The target is a putative NUDIX hydrolase. Its site consists of a helix, the strands beside it and nearby loops.

Target sequence: MMVSLQASPAELPKTKLKVRKQSGCIPYRDKDGIRQVLLVKKLKKSAWWGFTKGGQEKHLDARENAAKECFEEAGVTGTCTKKIGTFEYEKDGMKQVVVMYAMEYLSQFDSWQEKHMRKRKWFTLPEARDKLSREHHKFLDAIKELPRKDSTPAFKIPKPKNLNAA

Starting minibinder, 84 residues: MKIKVEVEYKNKDGEVAKVFAIQHKKPGYFIKTEDMVIVIALSNLEKIFELLKEKYKDDPELAKALSKLEKKLRKAIKKEEKKK

Modelled complex:
């Protein structure tokens, strides 16, 4: 039995931590009918896969900041669109509040600002779930539910024909 | 000092909307509508606009606006280069 029987919140120290705002995004794509997301990992030995994100710059809105961080950290660009949630954590005595967006993947580059400090990799949703802590699974669930651009209209324009090269 | 160009278009709800290209020190430009933003580098500007127009081919008003925006942006860049 612990001695730390909790008093009401009014009696506990109400150290409201100073808040640091961040924003980030998760690029996603549908490749061969399979949805994938891009994660990043620092090159340090015990680093974990996670999201591109960073501190909110004053002259950018949260979505612009998220897109900038993804470009810098992963060398990926795409249309950053829907807010898919937030998460919080503590670091250095401050409460970090991170707003997350979905990014519809458009392109990636072979050279980018933070290549020397980070890996990037595409994962299927089940693979990403294995790499992320359980509290972050909600973001994968949100991405899973986003519409598929390629989920076939009622008709499909025929491709030029096939080959003849064979 | 900094390049900003815009094009009006009619969105899917029939309302007047804008798409912008706004210069940023790093990494180059933001292309924005009310619903999305994308960052592009100057060195890849033509390729990214091509990809965007293909992405939005099913929204002809936006695709047309993106073509006009690209032209305006290129003219503005060229004009700024002559000043320096």
């Amino acid at each position: 039995m612990m001695v730390s029987l909790q008093a009401s919140p009014a009696e506990l120290p109400k150290t409201k931590l100073k808040v640091r705002k961040q924003s980030g995004c998760i690029p996603y794509r549908d490749k061969d009918g399979i949805r994938q997301v891009l994660l990043v990992k620092k090159l340090k030995k015990s680093a974990w896969w996670g999201f591109t994100k960073g501190g909110q710059e004053k002259h950018l809105d949260a979505r612009e900041n998220a897109a900038k961080e993804c470009f810098e950290e992963a060398g990926v660009t795409g249309t950053c669109t829907k807010k898919i949630g937030t998460f919080e954590y503590e670091k250095d005595g401050m409460k970090q509040v991170v707003v997350m967006y979905a990014m519809e993947y458009l392109s990636q580059f072979d050279s980018w600002q933070e290549k020397h400090m980070r890996k990037r990799k595409w994962f299927t949703l089940p693979e990403a779930r294995d790499k992320l802590s359980r509290e972050h699974h909600k973001f994968l669930d949100a991405i899973k539910e986003l519409p598929r651009k390629d989920s076939t209209p009622a008709f499909k324009i025929p491709k030029p024909k096939n080959l003849n090269a064979a | 000092m900094k390049i900003k160009v815009e094009v009006e278009y009619k969105n899917k709800d029939g309302e007047v909307a804008k798409v912008f290209a706004i210069q940023h020190k790093k990494p180059g430009y933001f292309i924005k509508t009310e619903d999305m933003v994308i960052v592009i580098a100057l060195s890849n500007l033509e390729k990214i606009f091509e990809l965007l127009k293909e992405k939005y081919k099913d929204d002809p008003e936006l695709a047309k606006a993106l073509s006009k925006l690209e032209k305006k942006l290129r003219k503005a860049i060229k004009k700024e280069e002559k000043k320096k």

The binder's fourth strand runs along target Thr77 to Cys80, with a backbone hydrogen bond from binder Val37 to target Cys80. The binder's sheet also covers the target helix from Arg63 to Phe71, while its first helix reaches target Glu104, Leu106 and Phe109. All structures and binding outcomes here are computed, not measured.

## Trial 1: V39I+K55F

Predicted binding under V39I+K55F is severely impaired. In the parent, the best design so far, binder Val39 rests against target Ala67 and Phe71, and binder Lys55 forms a salt bridge with target Glu104. Phenylalanine cannot keep that charge pair, and isoleucine may fit poorly, but the variant has no reliable placement to distinguish these explanations.

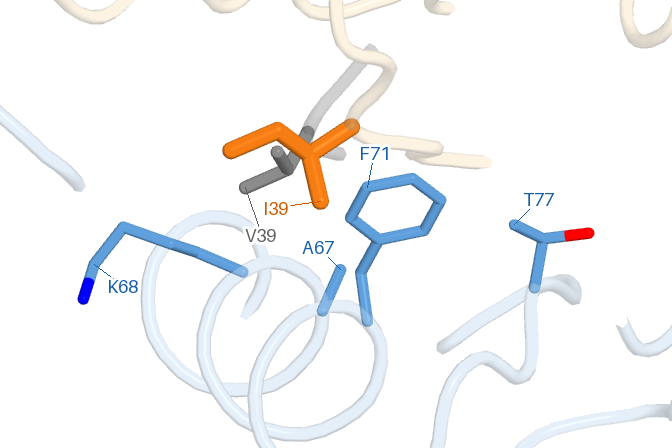
V39I near target Ala67, Lys68, Phe71 and Thr77, with the old side chain gray, the new one orange and target residues blue. These views use one predicted model apiece and draw its polar contacts as dashes; the description keeps to bonds found in a majority of the models.

## Trial 2: D35I+M36N

D35I+M36N is likely a major setback. The parent's Asp35 makes a backbone hydrogen bond to target Arg63, and its Met36 lies against target Thr79. The variant's position is uncertain. A greasy loop residue or a shorter, polar strand residue could each be responsible.

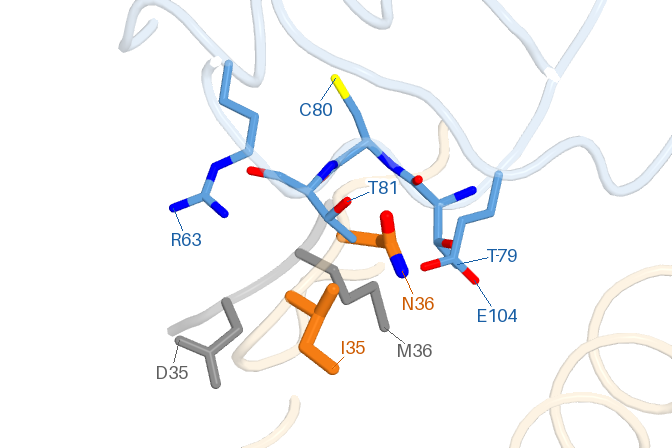
D35I+M36N laid onto the parent's pose, near target Arg63, Thr79, Cys80, Thr81 and Glu104.

## Trial 3: L51P

Next to the parent, the L51P variant is predicted to bind far worse. Binder Leu51 meets target Leu106 in the parent, and no convincing complex emerges with proline. Lacking a backbone amide hydrogen, proline probably disrupts the first helix as well as that hydrophobic contact.

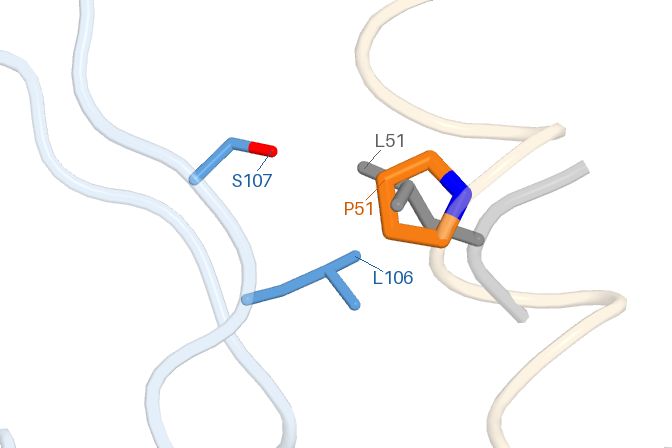
L51P beside target Leu106 and Ser107.

## Trial 4: E34D+V39Y

E34D+V39Y likely makes a much tighter binder than the parent. Binder Tyr39 keeps valine's contacts with target Ala67 and Phe71 and its backbone hydrogen bond to Thr77, and extends to Lys68. Binder Asp34 retains the backbone bond to target Arg63.

Elsewhere, binder His24 gains a hydrogen bond to target Glu57 and contact with Lys68, binder Lys47 bonds to target Ser107, and binder Pro27 leaves target Phe71. Fuller coverage of the helix by the aromatic ring is a plausible cause, though neither change is tested alone. Both carry forward.

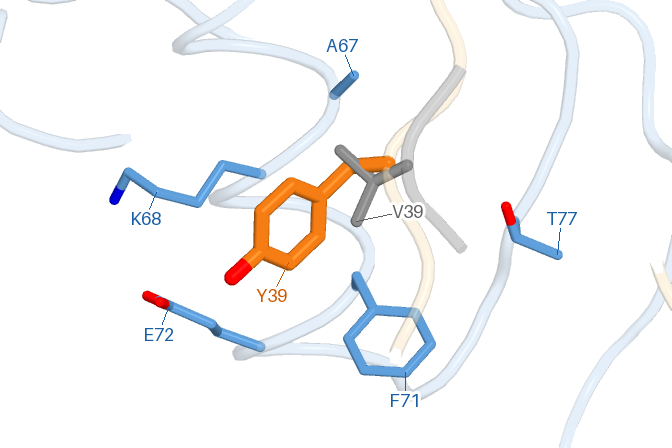
V39Y among target Ala67, Lys68, Phe71, Glu72 and Thr77.

## Trial 5: M36F

When M36F is introduced, the modelled complex is tighter. Binder residue 36 lies against target Thr79 before and after, so the rigid ring may simply cover that surface better than flexible methionine. This variant becomes the parent.

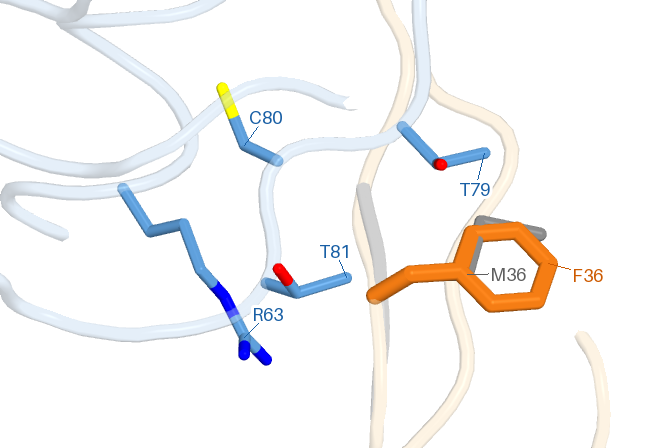
M36F near target Arg63, Thr79, Cys80 and Thr81.

## Trial 6: T33Q

For T33Q, the prediction is weaker binding. Either binder residue only grazes target Arg63. Binder Lys32 loses its salt bridge to target Asp61, while binder Ile48 gains contact with target Thr77. These shifts do not clearly explain the decline, and Thr33 stays.

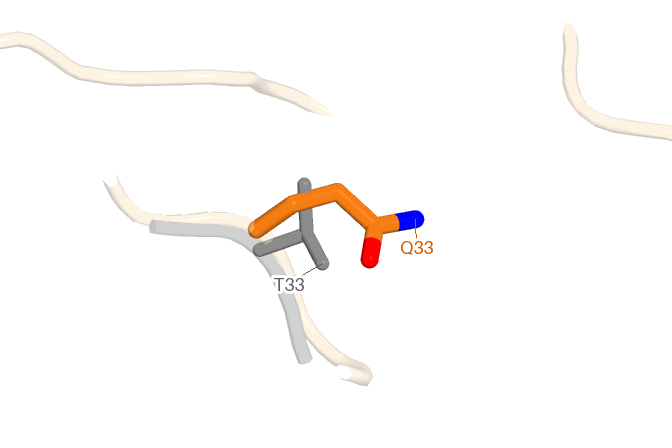
T33Q, with no target residue close enough to draw.

## Trial 7: H24E+Y39D

Computed binding under H24E+Y39D is greatly impaired. The parent's His24 hydrogen-bonds to target Glu57, and both its His24 and Tyr39 touch target Lys68. The variant cannot be placed reliably. Replacing both rings with carboxylates probably sacrifices packing and invites repulsion from target Glu57 and Glu64.

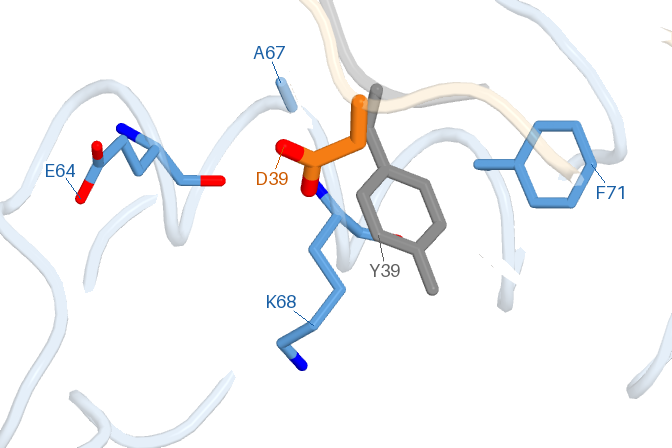
Y39D laid onto the parent's pose, near target Glu64, Ala67, Lys68 and Phe71.

## Trial 8: I38V+N44Q

I38V+N44Q is likely a wash. Binder residue 38 keeps target Thr79 but trades Thr77 and Gly78 for Leu106, while binder Ile48 shifts from target Leu106 to Thr77. Binder Gln44 meets target Phe109 as asparagine does. The contacts seem merely redistributed, and the parent stands.

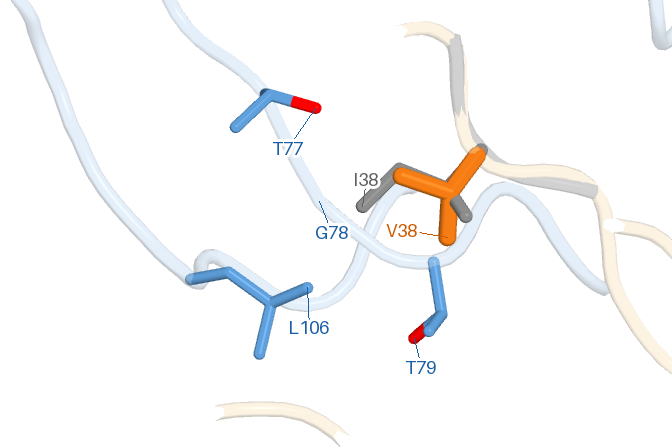
I38V near target Thr77, Gly78, Thr79 and Leu106.

## Trial 9: G28F+K47L

Compared with the parent, the G28F+K47L variant is expected to bind better. Binder Gly28 has no lasting target contact, whereas Phe28 settles against target Phe71. Binder Leu47 gives up lysine's hydrogen bond to target Ser107 and only brushes Ser107 and Phe109. Binder Ile48 moves from target Leu106 to Thr77, and binder Ile38 leaves target Thr79. The aromatic pairing may drive the gain, but it is not isolated. Both changes are kept.

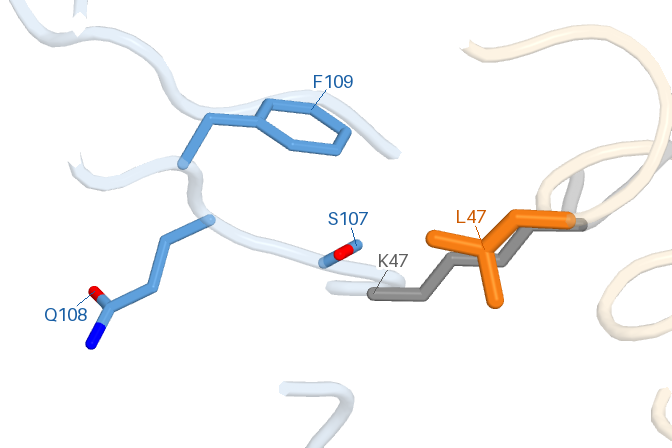
K47L beside target Ser107, Gln108 and Phe109.

## Trial 10: Y39E+Y56E

Y39E+Y56E likely makes a much looser binder than the parent. Binder Glu39 keeps target Lys68 and the backbone bond to Thr77 but loses Ala67 and Phe71. Binder residue 56 loses its faint touch on target Thr79, binder His24 its bond to target Glu57, and binder Ile48 its contact with target Thr77. A carboxylate at 39 probably suits the nonpolar patch poorly, although Y56E may contribute.

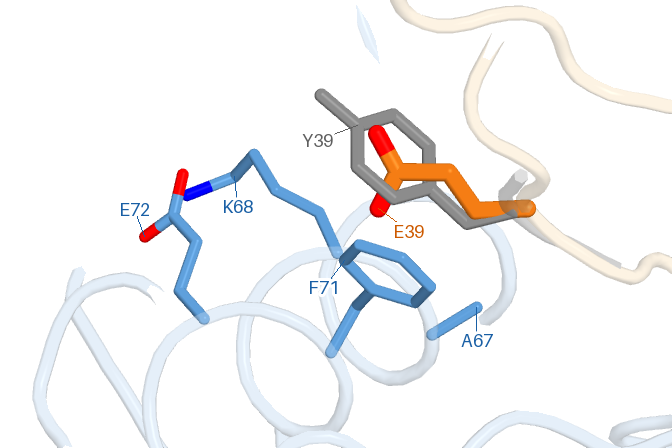
Y39E among target Ala67, Lys68, Phe71 and Glu72.

## Trial 11: D35E+K83A

With D35E+K83A introduced, the complex's predicted strength is essentially unchanged. Binder Glu35 preserves the charge and the backbone hydrogen bond to target Arg63, and binder residue 83 has no persistent target contact in either form. Neither change is kept.

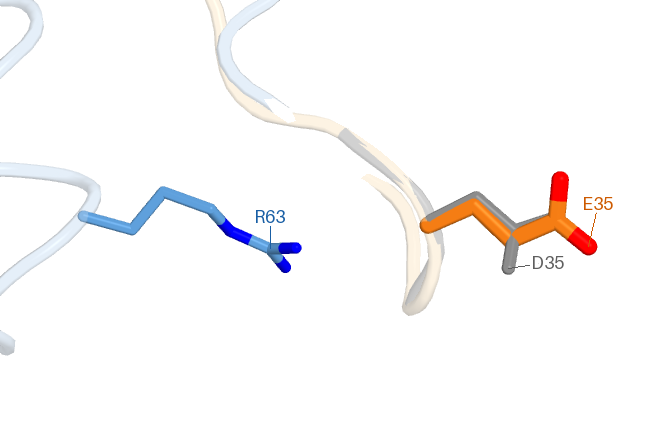
D35E beside target Arg63.

## Trial 12: F30I

The F30I variant is modelled to bind about the same. Binder Ile30 keeps the ring's contact with target Glu64 but not Leu60, and the salt bridge from binder Lys32 to target Asp61 disappears. Neither lost contact appears essential here. The parent retains Phe30.

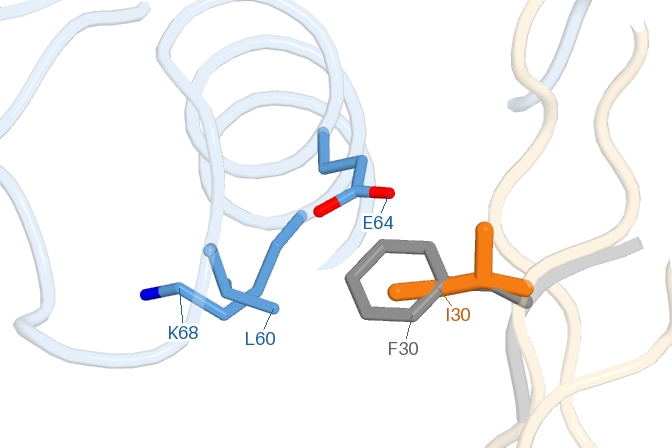
F30I near target Leu60, Glu64 and Lys68.

## Trial 13: N44Q

Predicted binding under N44Q is preserved. Either amide at binder position 44 rests against target Phe109, and binder Ile48 loses target Thr77 without evident cost. The extra length seems to offer nothing, so Asn44 stays.

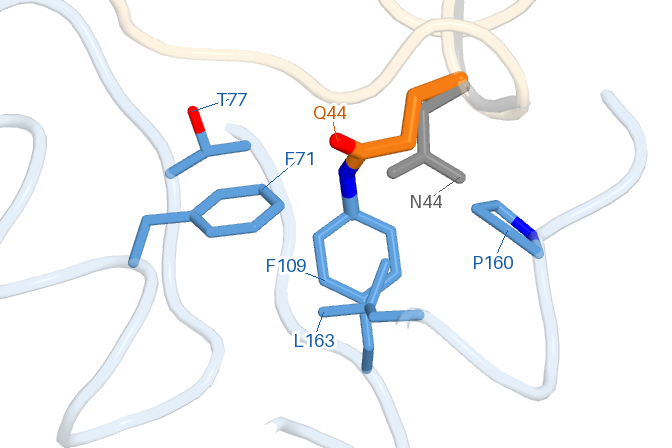
N44Q with the old binder laid onto the new pose, near target Phe71, Thr77, Phe109, Pro160 and Leu163.

## Trial 14: V37A+N44Q

V37A+N44Q is likely neither a gain nor a setback. Binder Ala37 retains valine's contacts with target Arg63 and Glu64 and the backbone pairing with Cys80. Binder Gln44 stays on target Phe109 and adds a hydrogen bond to Thr77, while binder Ile38 gains target Thr77 and Thr79. Backbone bonds from binder Asp35 to target Arg63 and binder Tyr39 to target Thr77 are lost, perhaps offsetting those additions. The parent stands.

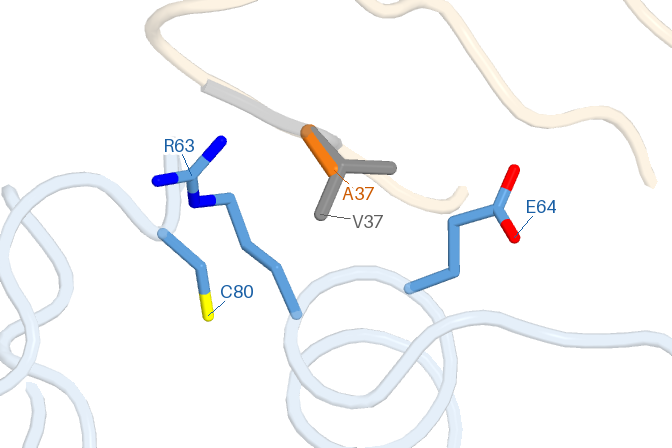
V37A with the old binder laid onto the new pose, near target Arg63, Glu64 and Cys80.

## Trial 15: L42K

L42K likely leaves binding neither tighter nor looser. Neither residue at binder position 42 steadily engages the target, which may be why a charge is tolerated. Binder Ile38 trades target Gly78 for Thr79, and binder Ile40 reaches target Thr77. The change is not kept.

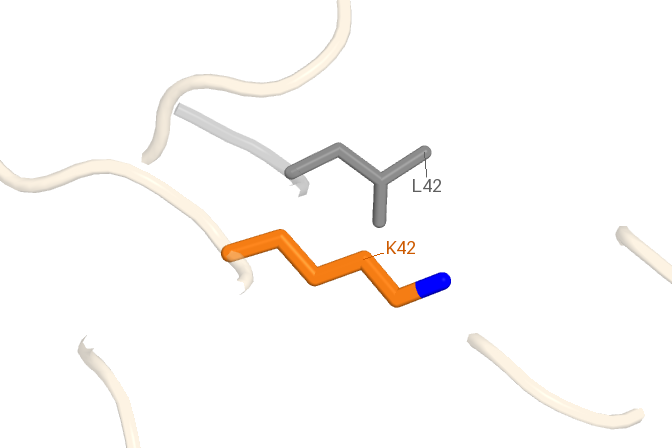
L42K, with no target residue near enough to show.

## Trial 16: V37A

When V37A is introduced alone, the computed complex is about as tight as before. Binder Ala37 still touches target Arg63 and Glu64 and bonds to Cys80, while binder Ile38 gains target Thr79. Backbone pairing probably matters more here than valine's extra bulk. Val37 stays.

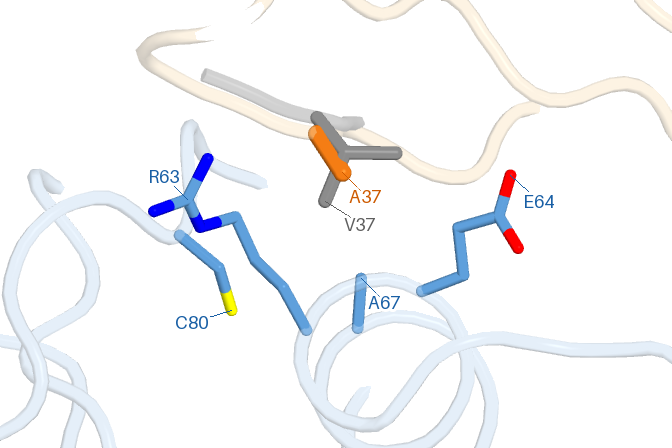
V37A near target Arg63, Glu64, Ala67 and Cys80.

## Final design

The best design comes from trial 9 and carries G28F+E34D+M36F+V39Y+K47L. It is predicted to bind far better than the start, with a confidently modelled interface.

Final sequence: MKIKVEVEYKNKDGEVAKVFAIQHKKPFYFIKTDDFVIYIALSNLELIFELLKEKYKDDPELAKALSKLEKKLRKAIKKEEKKK

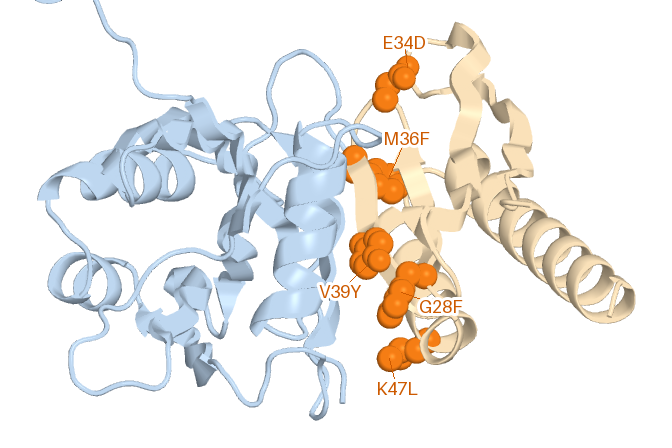
The final complex, target pale blue and binder pale orange, with side chains that differ from the start as orange spheres.

## What the target wants

The predictions favor a binder strand whose backbone bonds to target Cys80 and Thr77, supported by aromatic side chains. Binder Phe36 covers target Thr79, binder Tyr39 spans target Ala67, Lys68 and Phe71, and binder Phe28 also meets target Phe71. Only Phe36 is shown to help on its own.

Around this core, the favored design holds binder His24 bonded to target Glu57, binder Lys32 and Lys55 paired with target carboxylates, and binder Leu51 and Leu52 against target Leu106. The binder tolerates isoleucine at 30, alanine at 37, lysine at 42 and either amide at 44.

The predictions argue against proline at binder position 51 and glutamine at 33. Acidic residues at 39 also look costly, although both come paired with another change. With the same caveat, avoid an acid at 24, a small polar residue at 36 and loss of the positive charge at 55.